Fitting an antibody Fv to a polar helix on ZapA

The chemical problem at this site on ZapA, a cell division protein from Gammaproteobacteria, was its mixed surface. A helix presented charged and polar side chains alongside a tyrosine, with a short strand and loop nearby. A binder had to cover that surface while compensating polar groups for the water they lost.

Target sequence: MSRSKENKPIAVTILGEEYMVACAPDEEEELQASAQYLHQKMREIRTSGRIISNEHVAVMAALNITHEMLQAQAEKESVADDITPRLRSVREKVEAALNESNQLEL

Starting Fv: VH: EVQLVESGGGLVQPGGSLRLSCAASGFTLSKNDMSWVRQAPGKGLEWVATIVGLLPKTYYLDSVKGRFTISRDSSKNTLYLQMNSLRAEDTAVYYCAPDDDHGFQYWGQGTLVTVSS VL: DIQMTQSPSSLSASVGDRVTITCKASQNIGKEVAWYQQKPGKAPKTLIYLASKLDTGVPSRFSGSGSGTDFTLTISSLQPEDFATYFCLQHYDAFNTFGQGTKVEIK

A model of the two together, with the target as the first chain:
């Protein structure tokens, strides 16, 4: 049995076209929010005034979103460092576990 | 049940300032892109500014850039337009609207700004 | 800077007439066009989004078509409540450009 036997197609708009995306029912709201965010990022790239292919817009949007995600992760770690020493210690233990997991795959 | 109520318009002299407000209900304003659109008396519609819902990124019509500031207060579910250095050509009804992949589907009733001596 | 050239700027028509309004974009914008109706003293009301999709509650006599640069709003049989001003909007980029409007008047 799949992880969700209730997955269903949800329409999202990408570059003015609707796409059906399989989605668990409890993730539908998050999918629509993600689609709106992606749409806004693609509009930002189009706003640069360059006339480029939809494929190029999508790749640039993916790079920009990835950069923002990595920045947000770094800021989250910085905020945790500004909290009590107890919270900093917990974060360091989590980081160590994540790094150990990544190294084991090598 | 989406509702948008603009306020803060009025008569102001050239060079003056006004702050417009848009109280939203029926949705979370800070999760949506929000725009101001204006219409001079007897004229067409003109987009003015947008604030992105998930990140604080803003876009402005060139003629208002540096004079107008779009902002929001999530705790009050309210959008703002701070208008400084007002000019006669800024005279218009100002609408707020959510800006999504379908355009502007919900509009307030507007608030009139008149810039004259 | 995407320009939307809407035509005609005004027209006179009778009840029952077929009315066609066009917008031309200065570049390919896919289907990122919406159409609005506005009556005097009122906020605009959405008719069409994504070039051809009717908004909820909009009568089926309204239709939209086109993609790329050329877009059309059609009213198949004009009704008395349809005398209004109509606008197209591009929302392909963040600058959201409107056409200049088309006033539909009773003949």
């Amino acid at each position: 049995m799949s992880r969700s036997k209730e997955n269903k197609p949800i329409a999202v708009t990408i570059l003015g076209e609707e796409y059906m995306v399989a989605c668990a029912p409890d993730e539908e709201e998050e999918l629509q929010a993600s689609a709106q965010y992606l749409h806004q990022k693609m509009r930002e790239i189009r706003t640069s005034g360059r006339i480029i292919s939809n494929e190029h817009v999508a790749v640039m949007a993916a790079l920009n979103i990835t950069h923002e995600m990595l920045q947000a992760q770094a800021e989250k770690e910085s905020v945790a460092d500004d909290i009590t020493p107890r919270l900093r210690s917990v974060r360091e233990k989590v980081e160590a576990a994540l790094n150990e997991s990544n190294q084991l795959e090598l | 049940e989406v509702q948008l109520v603009e306020s803060g318009g009025g008569l102001v002299q050239p060079g003056g300032s006004l702050r417009l407000s848009c109280a939203a209900s029926g949705f979370t304003l800070s999760k949506n892109d929000m725009s101001w659109v204006r219409q001079a008396p007897g004229k067409g519609l003109e987009w003015v500014a947008t604030i992105v819902g998930l990140l604080p990124k803003t876009y402005y019509l060139d003629s208002v850039k540096g004079r107008f500031t779009i902002s929001r207060d999530s705790s009050k579910n309210t959008l703002y337009l701070q208008m400084n250095s007002l000019r006669a050509e800024d005279t218009a009804v100002y609408y707020c609207a959510p800006d999504d992949d379908h355009g502007f589907q919900y509009w307030g009733q507007g608030t009139l700004v008149t810039v004259s001596s | 800077d995407i320009q939307m050239t809407q035509s005609p700027s005004s027209l006179s028509a009778s009840v029952g007439d077929r009315v066609t309004i066009t917008c031309k974009a200065s570049q390919n914008i896919g289907k990122e066009v919406a159409w609005y109706q506005q009556k005097p003293g009122k906020a605009p009301k959405t008719l069409i989004y994504l070039a051809s999709k009717l908004d909820t509650g909009v009568p089926s006599r309204f239709s939209g078509s086109g993609s790329g640069t050329d877009f059309t709003l059609t009213i198949s049989s004009l009704q008395p409540e349809d005398f209004a001003t109509y606008f197209c909007l591009q929302h392909y980029d963040a600058f959201n450009t409107f056409g200049q409007g088309t006033k539909v008047e009773i003949k």

All structures and binding outcomes here came from computation, and none was measured. Binder residues are marked HC (heavy chain) or LC (light chain), and unmarked residues belong to ZapA. Numbering runs sequentially along each chain, without an antibody numbering scheme. Each variant was built on the running best, initially the starting Fv.

The first variant combined HC Leu55Met with LC Asn96Asp, and the computed outcome was flat for binding. In CDR-H2, methionine lay against Tyr37 and Lys41 as leucine had. In CDR-L3, the hydrogen bond to Arg43 became a salt bridge, while LC His91 and HC Leu54 gained contacts. The new charge may have cost as much to desolvate as it returned. Neither edit was kept.

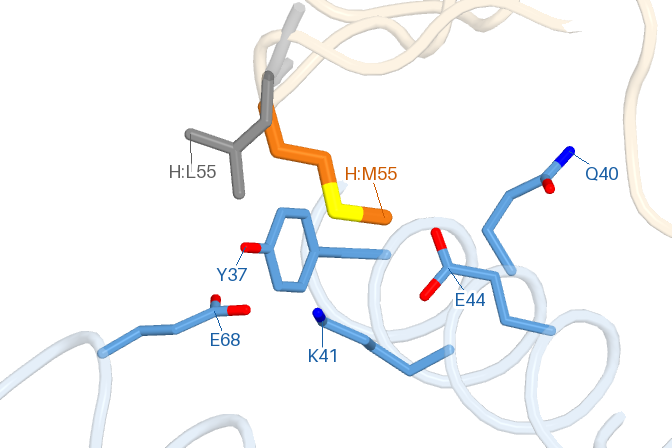
HC Leu55Met near Tyr37, Gln40 and Lys41, with the old side chain gray, the new one orange and target residues blue. The close-ups each come from a single predicted structure, whose polar contacts are dashed; the description keeps to bonds found in a majority of the models.

Relative to the running best, LC His91Tyr seemed to favor complex formation in the model. The histidine had hydrogen-bonded to Arg43 through its backbone, whereas tyrosine only grazed that residue. HC Lys57 also lost its packing against Glu44, and HC Asp101 against His39. These contacts did not explain the gain, but this became the running best.

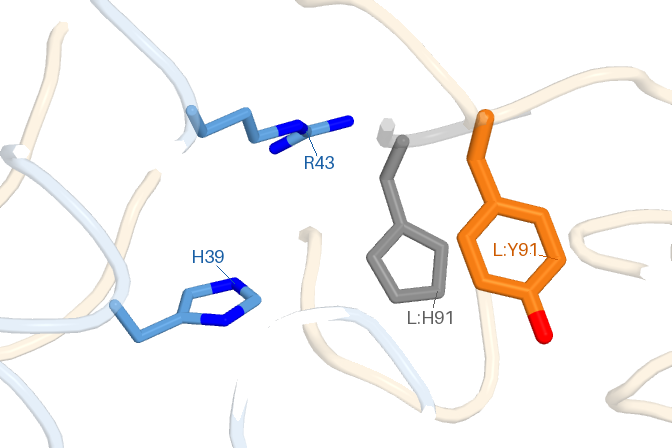
LC His91Tyr with His39 and Arg43.

The thing to know about HC Leu55Phe was that it left the predicted interaction about the same. Both side chains rested against Tyr37, Gln40 and Lys41, so the patch apparently had room for a ring without rewarding it. Leucine stayed.

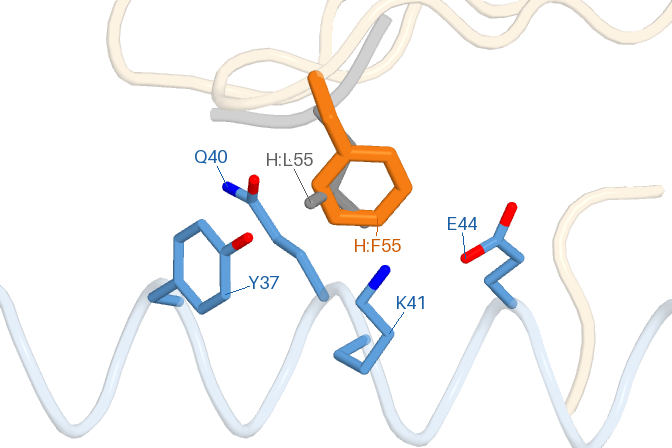
HC Leu55Phe beside Tyr37, Gln40, Lys41 and Glu44.

HC Asp99Tyr with LC Asp93Glu computed as roughly level with the running best. The CDR-H3 tyrosine replaced a salt bridge to Arg43 with a hydrogen bond and packing. LC Glu93 still touched Thr47 but lacked the aspartate's backbone hydrogen bond to Arg43. LC Asn96 also let go of Arg43, while the HC Lys31 backbone gained a bond to Gln36. Gains and losses may have cancelled, and the pair was dropped.

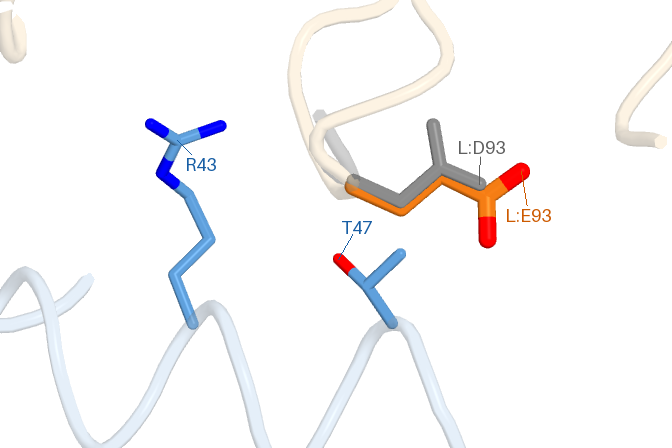
LC Asp93Glu with Arg43 and Thr47.

HC Tyr59Phe appeared to disfavor the modelled complex strongly. The tyrosine had only brushed Glu44 and Thr47, and the variant could not be placed reliably, so contacts offered little explanation. The edit removed just a hydroxyl, which had bonded to Glu44 in the starting design and may still have mattered beside that charge. Tyrosine was retained.

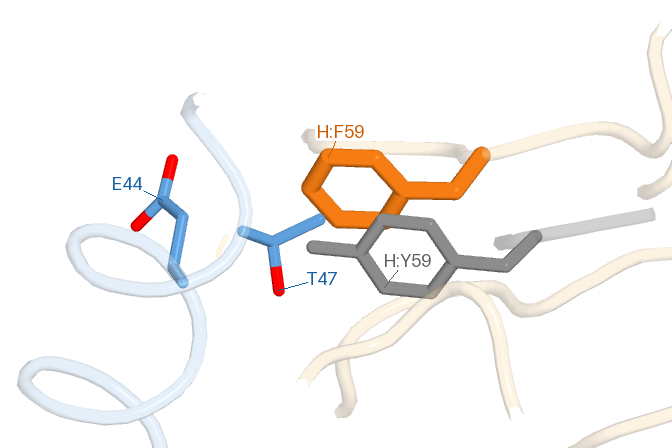
HC Tyr59Phe near Glu44 and Thr47.

HC Leu55Val weakened the predicted interaction and was discarded. Leucine had covered Tyr37, Gln40 and Lys41, and valine may have been too short to do so, although the variant's binding geometry was too uncertain to confirm that.

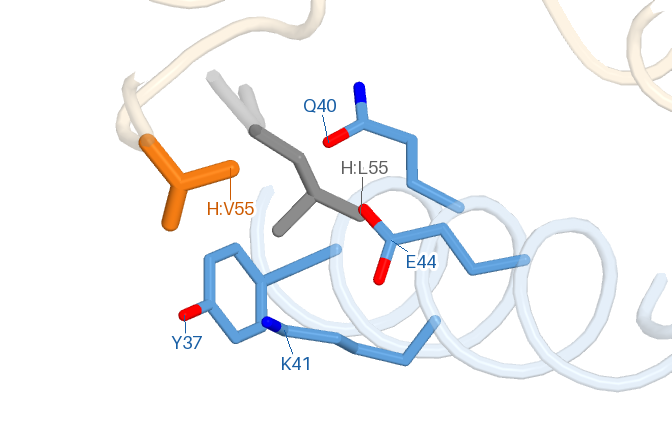
HC Leu55Val beside Tyr37, Gln40, Lys41 and Glu44.

For LC Tyr92Gln, the computed outcome was negative for binding. Tyrosine had lain against Arg46 and hydrogen-bonded to it through the backbone. No dependable structure emerged for glutamine. An aromatic ring offers arginine a broad, electron-rich face, which a flexible amide probably could not replace, and tyrosine stayed.

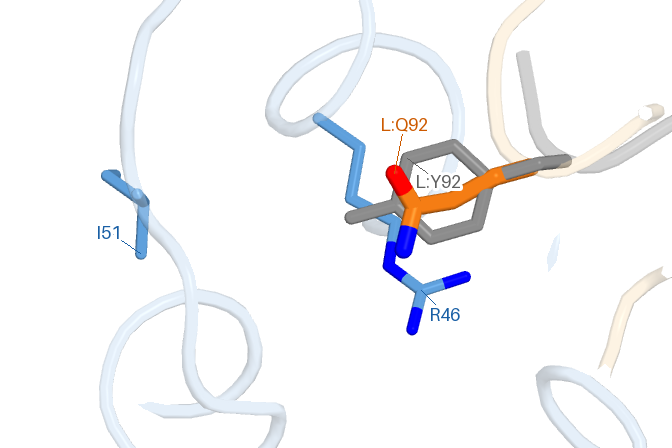
LC Tyr92Gln with Arg46 and Ile51.

Against the running best, HC Tyr59Leu seemed to disfavor the predicted complex and was set aside. The variant had no trustworthy placement to compare with tyrosine's light touch on Glu44 and Thr47. Like phenylalanine, leucine lacked the hydroxyl, which fitted a role for that group, though why it suffered less remained unclear.

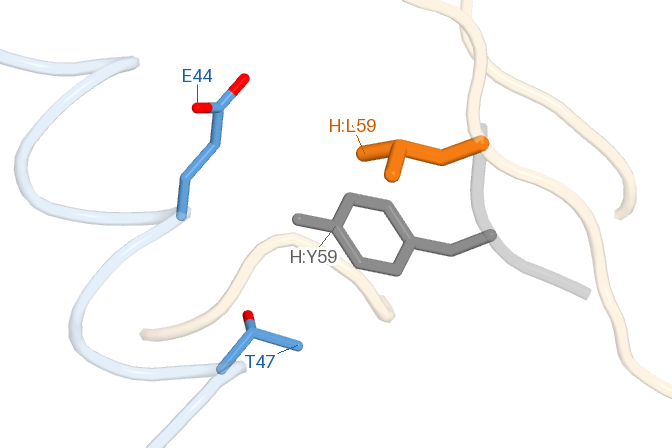
HC Tyr59Leu near Glu44 and Thr47.

Together, HC Leu55Ile and LC Glu32Phe strengthened the modelled interaction. Isoleucine kept leucine's contacts with Tyr37, Gln40 and Lys41. In CDR-L1, glutamate had touched Leu15 and formed a salt bridge with Arg46, whereas phenylalanine lay across Leu15, Gly16 and Arg46. The HC Lys31 backbone gained a hydrogen bond to Gln36, and HC Asp101 left Thr13 and bonded to the Gly16 backbone. A ring could plausibly serve both a leucine and an arginine, but neither edit was tested alone, so the credit was shared. Both entered the running best.

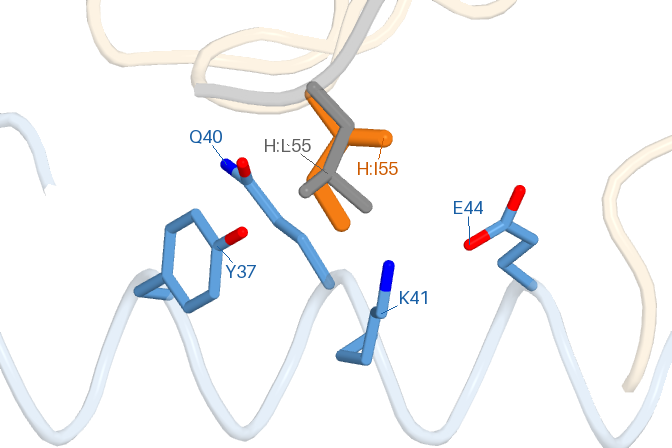
HC Leu55Ile beside Tyr37, Gln40, Lys41 and Glu44.

LC Asn96Trp was computed to be sharply negative for binding. Asparagine had hydrogen-bonded to Arg43, and the variant yielded no reliable arrangement. The bulky indole lacks an oxygen to accept that bond and may also have crowded the arginine. Asparagine remained.

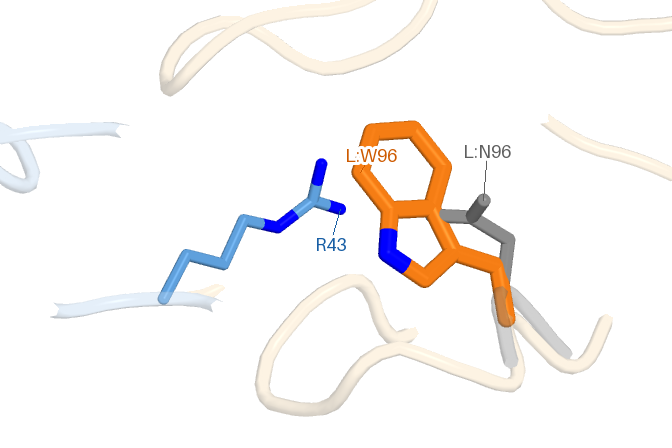
LC Asn96Trp near Arg43, with the variant overlaid on the earlier design's pose.

Compared with the running best, HC Ile55Val seemed to disfavor complex formation in the prediction. Valine still reached Tyr37 but lost Gln40 and Lys41, and the HC Lys31 backbone lost its bonds to Gln36 and Gln40. This supported the earlier inference that valine was too short, and isoleucine stayed.

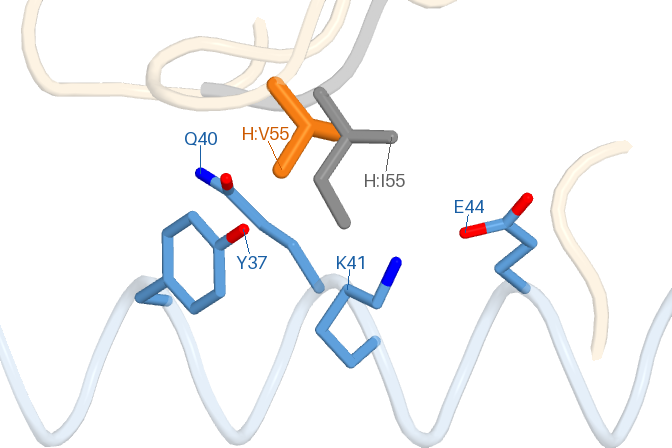
HC Ile55Val beside Tyr37, Gln40, Lys41 and Glu44.

The pair HC Leu54Tyr and HC Lys57Gln left the expected interaction essentially alone. Tyrosine reproduced leucine's packing against Gln36, Tyr37 and Gln40, along with its backbone bond to Gln40. Glutamine, like lysine, scarcely reached Glu44, and HC Asp33 lost a hydrogen bond to Gln40. With no new partner for either side chain, there was apparently little to gain, and neither was adopted.

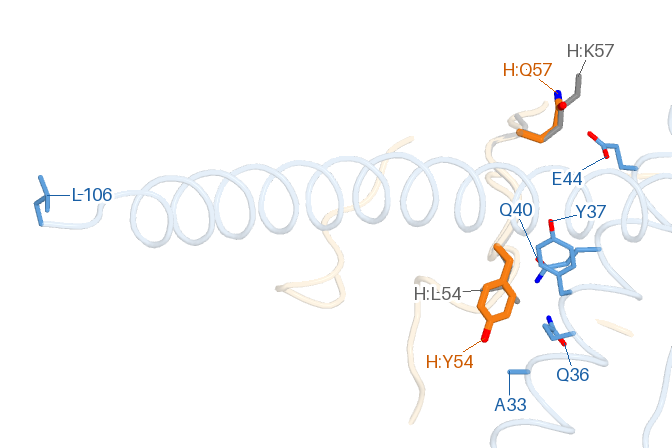
HC Leu54Tyr and HC Lys57Gln with Gln36, Tyr37, Gln40 and Glu44.

HC Ile55Leu with LC Asn96Val came out heavily negative for computed binding and was rejected. The old residues had supplied packing around Tyr37 and a hydrogen bond to Arg43, respectively, and the new contacts could not be established. Valine's inability to accept that bond was the likelier cause, since leucine had served at HC position 55 before, but the edits were not separated.

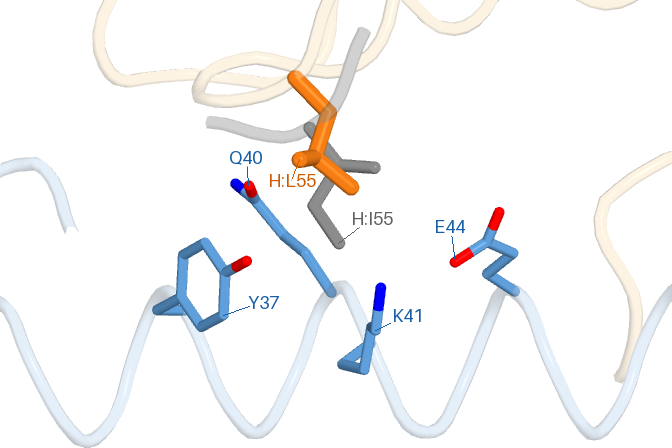
HC Ile55Leu near Tyr37, Gln40 and Lys41, with the variant overlaid on the earlier design's pose.

Relative to the running best, LC Ala94Tyr appeared to favor the modelled complex. Alanine had contacted only Thr47, through packing and a backbone hydrogen bond. Tyrosine preserved both and extended along the helix to Arg43 and Glu44. HC Lys57 settled against Glu44, while LC Phe32 lost Gly16. The ring probably covered surface that a methyl group could not reach, and this became the running best.

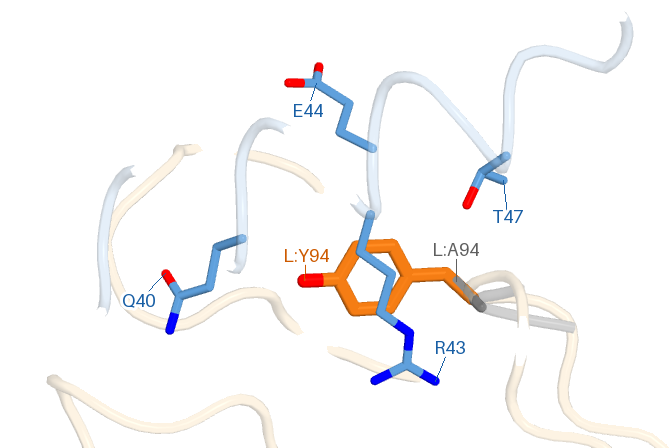
LC Ala94Tyr with Gln40, Arg43, Glu44 and Thr47.

The thing to know about HC Asp101Asn was that it made little difference to the predicted interaction. Asparagine kept the hydrogen bond to the Gly16 backbone but leaned on Thr13 instead of Leu15 and Gly16, and LC Phe32 regained Gly16. The charge therefore seemed dispensable, though the running best kept its aspartate.

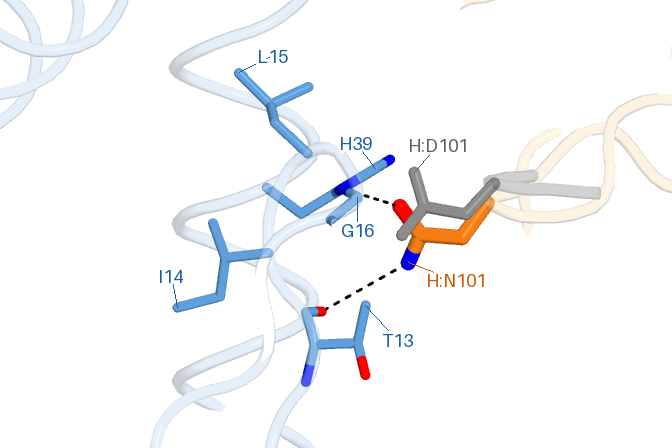
HC Asp101Asn with Thr13, Leu15, Gly16 and His39.

The best design overall carried HC Leu55Ile, LC Glu32Phe, LC His91Tyr and LC Ala94Tyr. It was predicted to bind far better than the starting Fv, with moderate confidence in the modelled interface.

Final Fv: VH: EVQLVESGGGLVQPGGSLRLSCAASGFTLSKNDMSWVRQAPGKGLEWVATIVGLIPKTYYLDSVKGRFTISRDSSKNTLYLQMNSLRAEDTAVYYCAPDDDHGFQYWGQGTLVTVSS VL: DIQMTQSPSSLSASVGDRVTITCKASQNIGKFVAWYQQKPGKAPKTLIYLASKLDTGVPSRFSGSGSGTDFTLTISSLQPEDFATYFCLQYYDYFNTFGQGTKVEIK

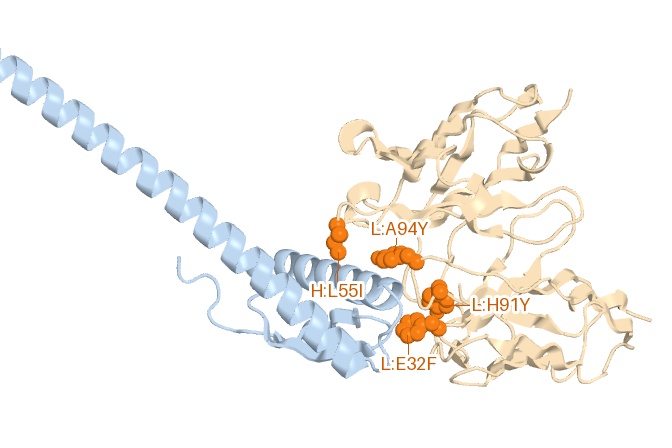
The whole final complex, with ZapA pale blue, the Fv pale orange and side chains that differ from the start as orange spheres.

On this target, the predictions favored broad side chains laid over the helix, with polar partners preserved around Arg43. That arginine paired with HC Asp99, HC Asp33, LC Asn96 and the LC Asp93 backbone. LC position 96 appeared to need a small hydrogen-bond acceptor, as variants with tryptophan or valine there fared very poorly. Tyrosine was preferred at LC position 92 against Arg46, at LC position 94 over Arg43, Glu44 and Thr47, and, for less clear reasons, at LC position 91 and HC position 59.

The Tyr37, Gln40 and Lys41 patch favored a hydrophobic residue larger than valine at HC position 55, with isoleucine succeeding alongside LC Phe32, which spanned Leu15 and Arg46. At HC position 101, either aspartate or asparagine served the Gly16 backbone. The changes to avoid, by these predictions, were shortening HC Ile55, replacing HC Tyr59 with a purely nonpolar residue, giving up the ring of LC Tyr92 and making LC Asn96 hydrophobic.